User: How can a small protein grip a site that mixes greasy side chains with charged and polar ones? My target is an acyl-CoA dehydrogenase from Comamonadaceae, and I have a 65-residue minibinder.

Target sequence: MNLVSTGAFDRLQQALTAELLRTIKAELEKVEAPEDLVEQLTGSIGFAVASLIDDAAGFQTDGESVSPLLTFLTSEQTLEFCGGNSYMHEYVHRLLPKLFHSEG

Starting binder: MRRSRITVTIKAEGRVFRYEFEVPDREATGATKRSLLYPAYLDVVEDQGVTGRTQVKIEKELLNQ

Modelled complex:
């Protein structure tokens, strides 16, 4: 298993962020929340989850600090990482308008 | 009820932005810190004109009263 940082990570974290936001949106639409509430919650929930994965606020379990480190399995023996913390939370901000603003 | 101050510091483009929030101490969890980060981050990128990468630090201080 090889841990690498080759520049492919940025495209992958952007794609994962988009899937996260679509997933949240779909779940909120299932319960028929008003559309403006769906957008607000998709943004706030998406950002909170992305920030957790990015280790932006950190967390502890049983008195130990834990640092999540996002990787993508890109082949049978290759794990792609950012060289440090991911930044999915920045993509939440960039992608949210595109998800809810389908007209140019 | 004891309270804590959560300070969100965002550094970007050579600038430093600080936001303070006061919560009951029992609510000063990682989930609350991430929830408070969002409005601070939005101010930085929407109102303060930052377009580049950001560095974030979140600190908690127990307040005595």
């Amino acid at each position: 298993m090889n841990l690498v940082s080759t520049g492919a990570f940025d495209r992958l974290q952007q794609a994962l962020t988009a899937e996260l936001l679509r997933t949240i949106k779909a779940e909120l639409e299932k319960v028929e929340a008003p559309e403006d509430l769906v957008e607000q919650l998709t943004g706030s929930i998406g950002f909170a989850v992305a920030s957790l994965i990015d280790d932006a606020a950190g967390f502890q379990t049983d008195g130990e600090s834990v640092s999540p480190l996002l990787t993508f399995l890109t082949s049978e023996q290759t794990l792609e990482f950012c060289g440090g913390n991911s930044y999915m939370h920045e993509y939440v901000h960039r992608l949210l308008p595109k998800l809810f603003h389908s007209e140019g | 009820m004891r309270r804590s101050r959560i300070t969100v510091t965002i550094k970007a483009e050579g600038r430093v932005f600080r936001y303070e929030f006061e919560v009951p101490d029992r609510e000063a969890t990682g989930a609350t810190k991430r929830s408070l980060l969002y409005p601070a981050y939005l101010d930085v990128v929407e109102d303060q004109g930052v377009t580049g990468r950001t560095q974030v630090k979140i600190e908690k201080e127990l307040l005595n009263q």

Advisor: It has to cover nonpolar surface while finding partners for any polar groups it takes away from water. Every structure and every effect on binding described here comes from computation rather than measurement. Each trial mutates the binder and is compared with the parent sequence, meaning the best design so far.

User: What does Tyr38Gln do?

Advisor: Tyr38, in the binder's helix, lies against target Gly43, Ser44 and Phe47. The mutation is predicted to be harmful. Glutamine keeps only Phe47, and binder Arg53 loses its packing against target Glu90. A broad ring probably covers the surface around the small glycine and serine better.

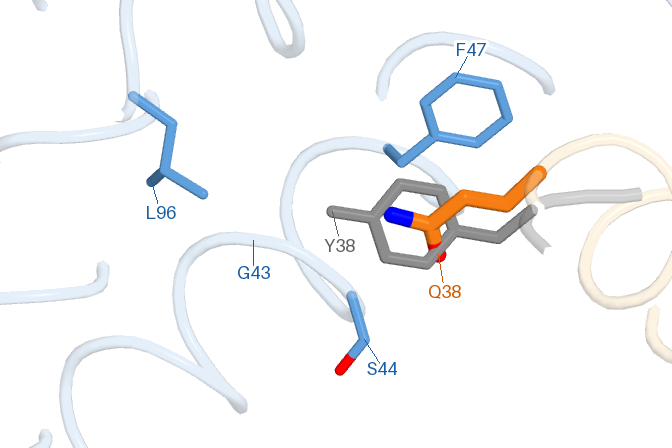
Tyr38Gln beside target Gly43, Ser44 and Phe47, with the old side chain gray, the new one orange and target residues blue. Throughout, dashed lines are the polar contacts of just the one model drawn; some don't hold up in repeat predictions, and the text doesn't count them.

User: How about Arg34Tyr with Leu37Glu?

Advisor: Both sit in the helix. Arg34 runs along target Ala48, Ser51 and Leu52 and hydrogen-bonds to the target's Gly58 backbone, while Leu37 touches target Phe47. The calculation disfavors the pair. Tyr34 retains only Ala48, and Glu37 still meets Phe47. New contacts from binder Tyr41 and Thr54 to target His89 do not compensate. Either arginine's lost interactions or a charge beside the phenyl ring could be responsible.

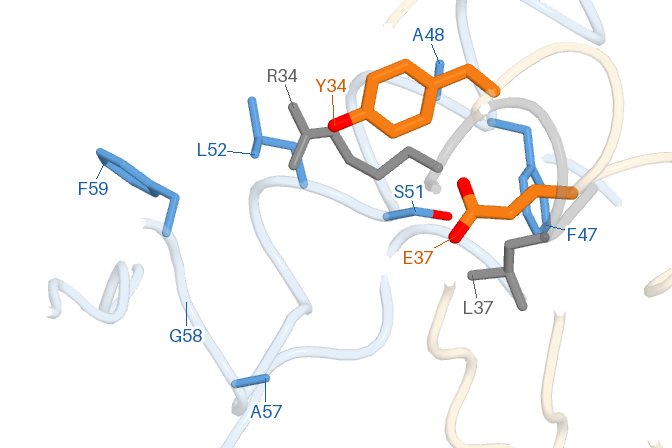
Arg34Tyr and Leu37Glu with target Phe47, Ala48, Ser51, Leu52 and Gly58.

User: And Ser35Arg together with Thr51Lys?

Advisor: Ser35, in the helix, has no consistent target contact, and Thr51, in a loop, only grazes target Arg94. This pair is predicted to be beneficial, and both mutations enter the parent sequence. Arg35 likewise finds no lasting partner and Lys51 still just brushes Arg94, so the contacts explain neither the gain nor which mutation supplies it.

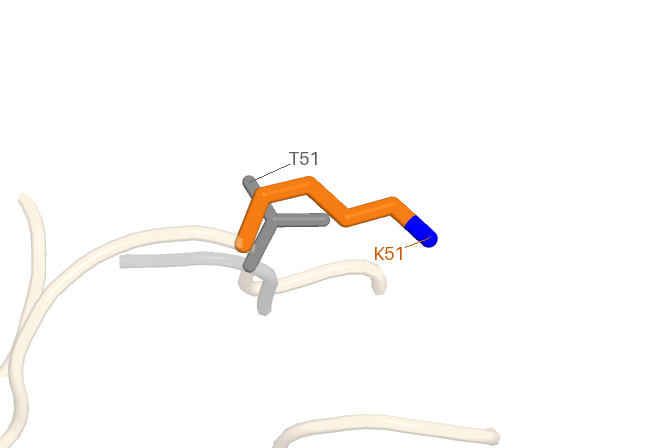
Thr51Lys, with no target residue near enough to draw.

User: What happens with Glu46Ser and Arg53Ile?

Advisor: The helix residue Glu46 touches target His93. Arg53, in the loop, rests against target Tyr87 and Glu90, forming a salt bridge with the latter. By the model, this variant is much less likely to bind, and it cannot be placed reliably on the target. Losing the charge pair is a plausible cause, though this trial cannot separate the mutations.

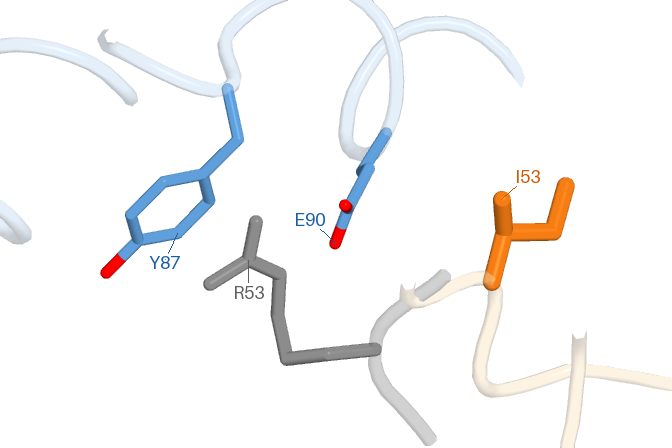
Arg53Ile with target Tyr87 and Glu90.

User: What about Glu46Asp alone?

Advisor: This shortens the side chain touching target His93 while keeping its charge. It is predicted to be neutral and is not carried forward. Aspartate hydrogen-bonds to His93, perhaps gaining little because water competes for such bonds.

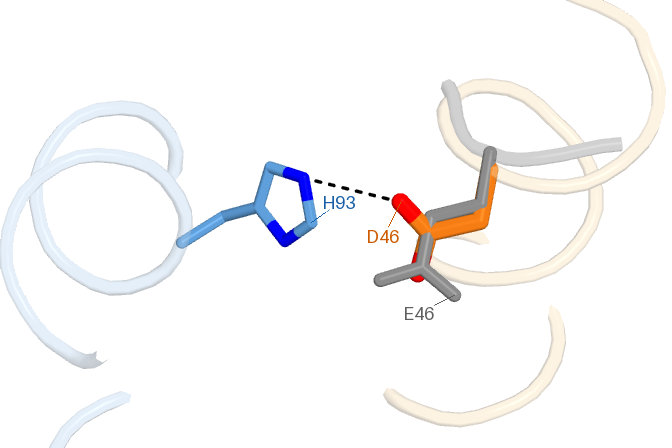
Glu46Asp beside target His93.

User: How do Arg34Thr and Arg53Phe fare?

Advisor: Arg34 reaches past target Ala48, Ser51 and Leu52 to Gly58, and Arg53 meets target Tyr87 and Glu90. Replacing both is strongly disfavored by the calculation. No dependable binding arrangement emerges. Threonine lacks arginine's reach and phenylalanine its charge, so either or both may matter.

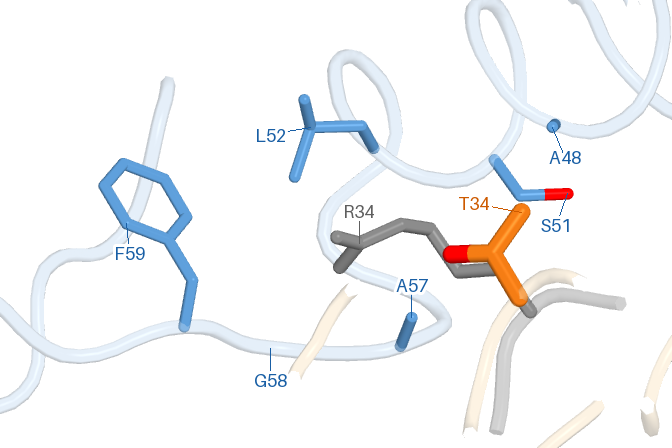
Arg34Thr with target Ala48, Ser51, Leu52 and Gly58.

User: What does Tyr41Asn change?

Advisor: From the binder's helix, Tyr41 spans target Phe47, Glu90 and His93. The mutation is predicted to be deleterious. Asparagine touches only Phe47, suggesting that it is too short to bridge the nonpolar and polar parts of the site.

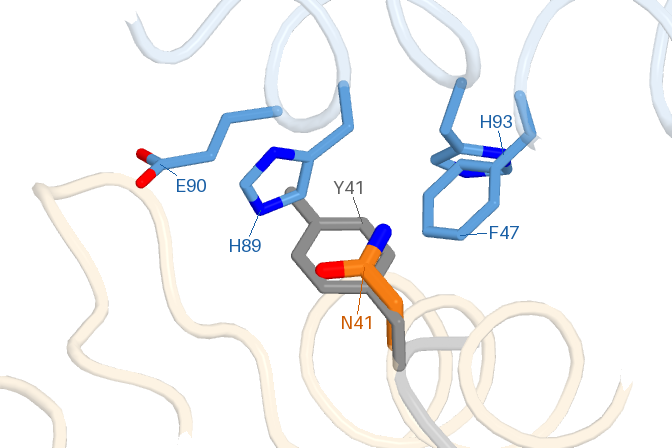
Tyr41Asn with target Phe47, His89, Glu90 and His93.

User: And Lys33Gln with Tyr41Ile?

Advisor: Lys33, also in the helix, touches target Ala57, while Tyr41 links target Phe47, Glu90 and His93. The combination is predicted to be very harmful, and the binder's placement becomes uncertain. Together with the asparagine result, this hints that position 41 needs a long, flat side chain, but Lys33Gln may contribute.

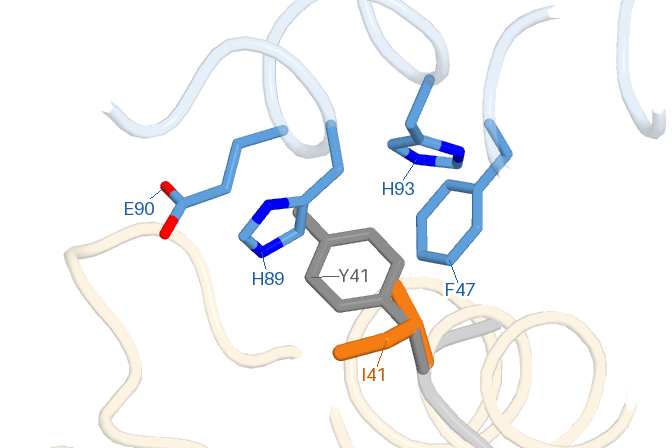
Tyr41Ile, laid onto the earlier design's pose, with target Phe47, His89, Glu90 and His93.

User: What about Arg34His by itself?

Advisor: Arginine contacts target Ala48, Ser51 and Leu52 and bonds to the Gly58 backbone. With histidine, the design is far less likely to bind, by the model. The ring hydrogen-bonds to target Ser51 and touches Leu52 and Ala57, but gives up Ala48 and Gly58. This isolates position 34 and suggests that a nearer hydrogen bond cannot replace arginine's long reach and charged tip.

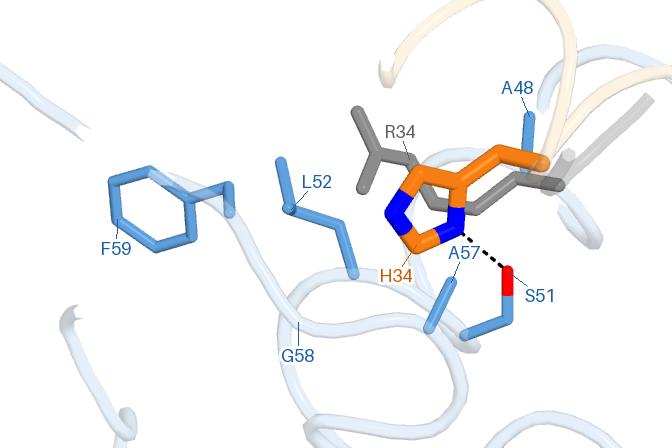
Arg34His with target Ala48, Ser51, Leu52, Ala57 and Gly58.

User: What does Lys11Glu do?

Advisor: Lys11, on the binder's first strand, makes no sustained contact with the target. The charge reversal is predicted to be harmless but brings no gain, so the parent sequence stays. Glutamate also has no regular partner, which probably explains the indifference.

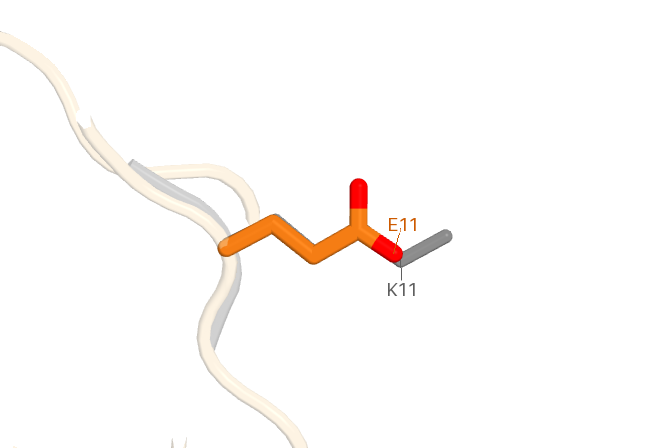
Lys11Glu, with no target residue close enough to show.

User: How about Arg34Leu with Leu37Val?

Advisor: Arg34 lies along target Ala48, Ser51 and Leu52 and bonds to Gly58, and Leu37 meets target Phe47. The pair is disfavored by the calculation. The new side chains keep those neighbors except for the Gly58 bond. Binder Thr54 gains a hydrogen bond to target His89, and binder Val56 reaches target Ala56 and His89, while binder Tyr41 loses target Glu90. The missing backbone bond may be costly, though the smaller valine could also matter.

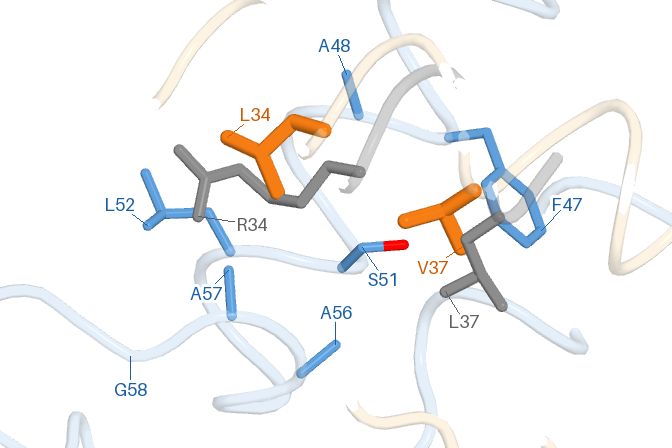
Arg34Leu and Leu37Val with target Phe47, Ala48, Ser51, Leu52 and Gly58.

User: And Arg53Asn?

Advisor: Arg53 leans on target Tyr87 and pairs with Glu90. This mutation is predicted to be deleterious. Asparagine only skims target Glu90 and Arg94, and binder Thr54 loses its backbone hydrogen bond to Glu90. The salt bridge may therefore also hold the neighboring loop in position.

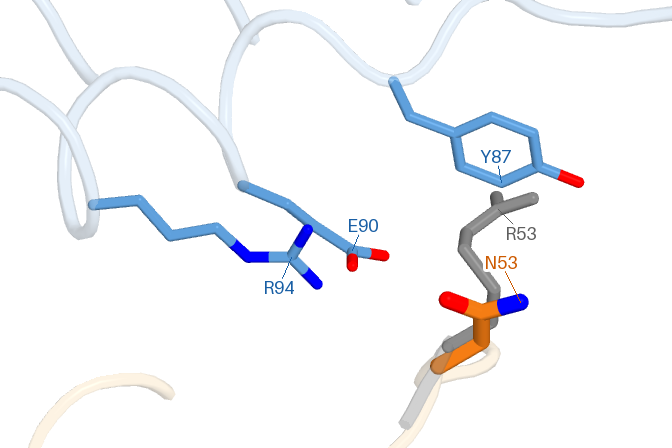
Arg53Asn with target Tyr87, Glu90 and Arg94.

User: What happens with Leu37Tyr?

Advisor: Leu37 touches only target Phe47. Tyrosine is favored by the calculation and joins the parent sequence. It keeps Phe47, adds target Ala56 and His89, and hydrogen-bonds to that histidine. A large ring with a polar tip seems to suit this mixed surface, reaching partners that glutamate and valine do not.

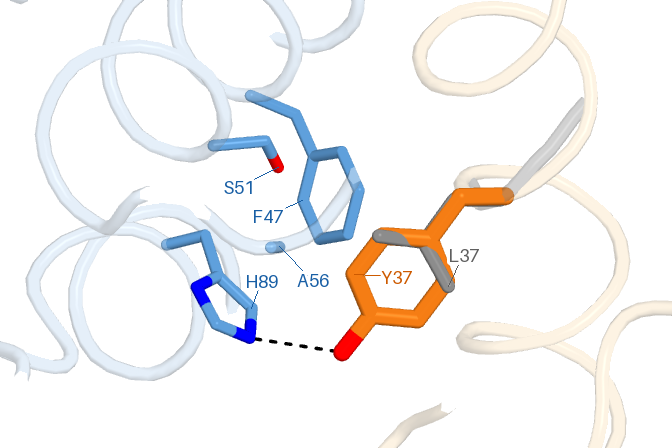
Leu37Tyr with target Phe47, Ser51, Ala56 and His89.

User: What about Pro39Glu with Val45Ile?

Advisor: Both are helix positions. Pro39 has no persistent target contact, and Val45 touches target His93. The pair is predicted to be strongly deleterious. Glu39 remains unengaged and Ile45 keeps His93, but binder Tyr41 loses that histidine, even as binder Arg53 gains packing against target Glu90. Isoleucine might crowd Tyr41, or replacing proline might reshape the helix; the contacts do not settle which.

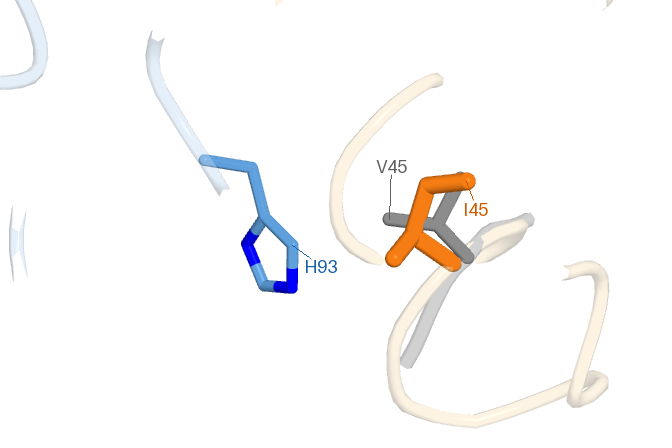
Val45Ile beside target His93.

User: How do Arg34Trp and Val45Tyr fare?

Advisor: In the current parent sequence, Arg34 touches target Ser51 and Leu52 and bonds to Gly58, while Val45 meets target His93. The calculation heavily disfavors this variant and gives no trustworthy bound structure. The bulky rings may not fit, and tryptophan cannot mimic arginine's tip, but neither mutation can be singled out.

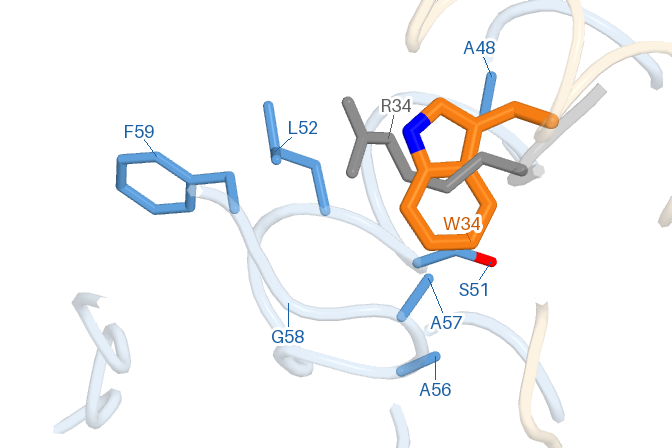
Arg34Trp with target Ala48, Ser51, Leu52 and Gly58.

User: And Arg34Lys with Ile58Phe?

Advisor: Arg34 engages target Ser51, Leu52 and Gly58, and Ile58, on the binder's third strand, touches target Ala57. By the model, this variant is less likely to bind. Lysine lies along target Ala48, Ser51 and Leu52 without the Gly58 bond, and phenylalanine keeps Ala57. Binder Tyr37 loses target Ala56, while binder Leu42 and Arg53 gain packing against target His93 and Glu90, respectively. Positive charge alone may be insufficient at position 34, although Ile58Phe clouds that inference.

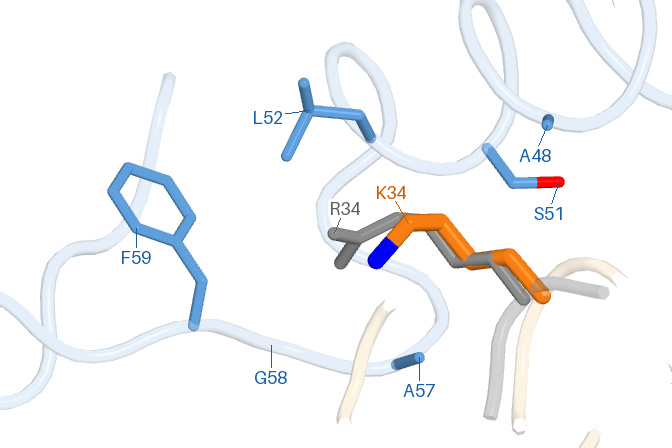
Arg34Lys with target Ala48, Ser51, Leu52 and Gly58.

User: What does Glu46Leu do?

Advisor: Glu46 rests against target His93. The mutation is predicted to be helpful and is carried forward. Leucine makes only glancing contact with His93, while binder Arg53 gains packing against target Glu90. Removing a negative charge from the face that approaches Glu90 may help, consistent with aspartate changing little, but leucine's own contacts do not explain the gain.

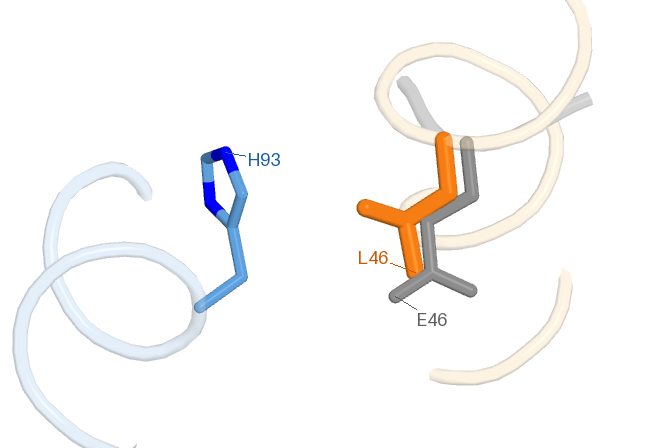
Glu46Leu beside target His93.

User: Which design is best overall?

Advisor: The one carrying Ser35Arg, Leu37Tyr, Glu46Leu and Thr51Lys. The calculation strongly favors it over the start, and its interface is predicted with confidence.

Final binder: MRRSRITVTIKAEGRVFRYEFEVPDREATGATKRRLYYPAYLDVVLDQGVKGRTQVKIEKELLNQ

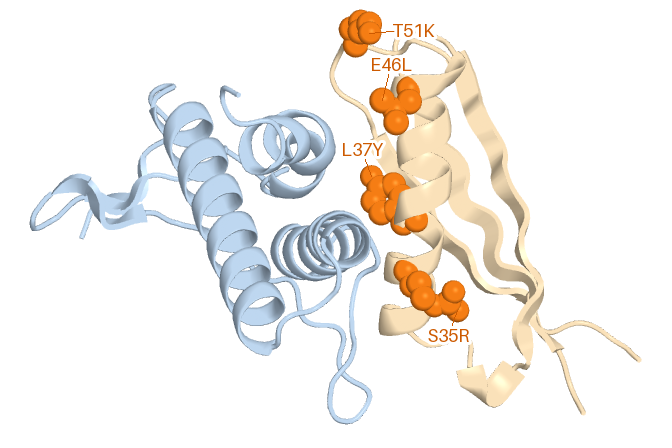
The whole final complex, with the target pale blue, the binder pale orange and side chains that differ from the start as orange spheres.

User: So what does this target want from a binder?

Advisor: The predictions favor a helix that gathers tyrosines around target Phe47. Binder Tyr37 also reaches target Ser51 and Ala56 and bonds to His89, binder Tyr38 covers target Gly43 and Ser44, and binder Tyr41 extends to target Glu90 and His93.

They also favor arginine at binder position 34, bonding to the target's Gly58 backbone, and at 53, pairing with target Glu90 alongside hydrogen bonds from binder Thr54. Binder Lys33, Val56 and Ile58 cover the target's Ala56 and Ala57, and binder Val45 meets target His93, with leucine preferred to an acid at binder position 46.

The predictions argue against shrinking the binder's Tyr38 or Tyr41 and against replacing either interface arginine. An acid at binder position 37, extra bulk at 45 and removal of Pro39 also warrant caution, though that evidence comes only from paired mutations.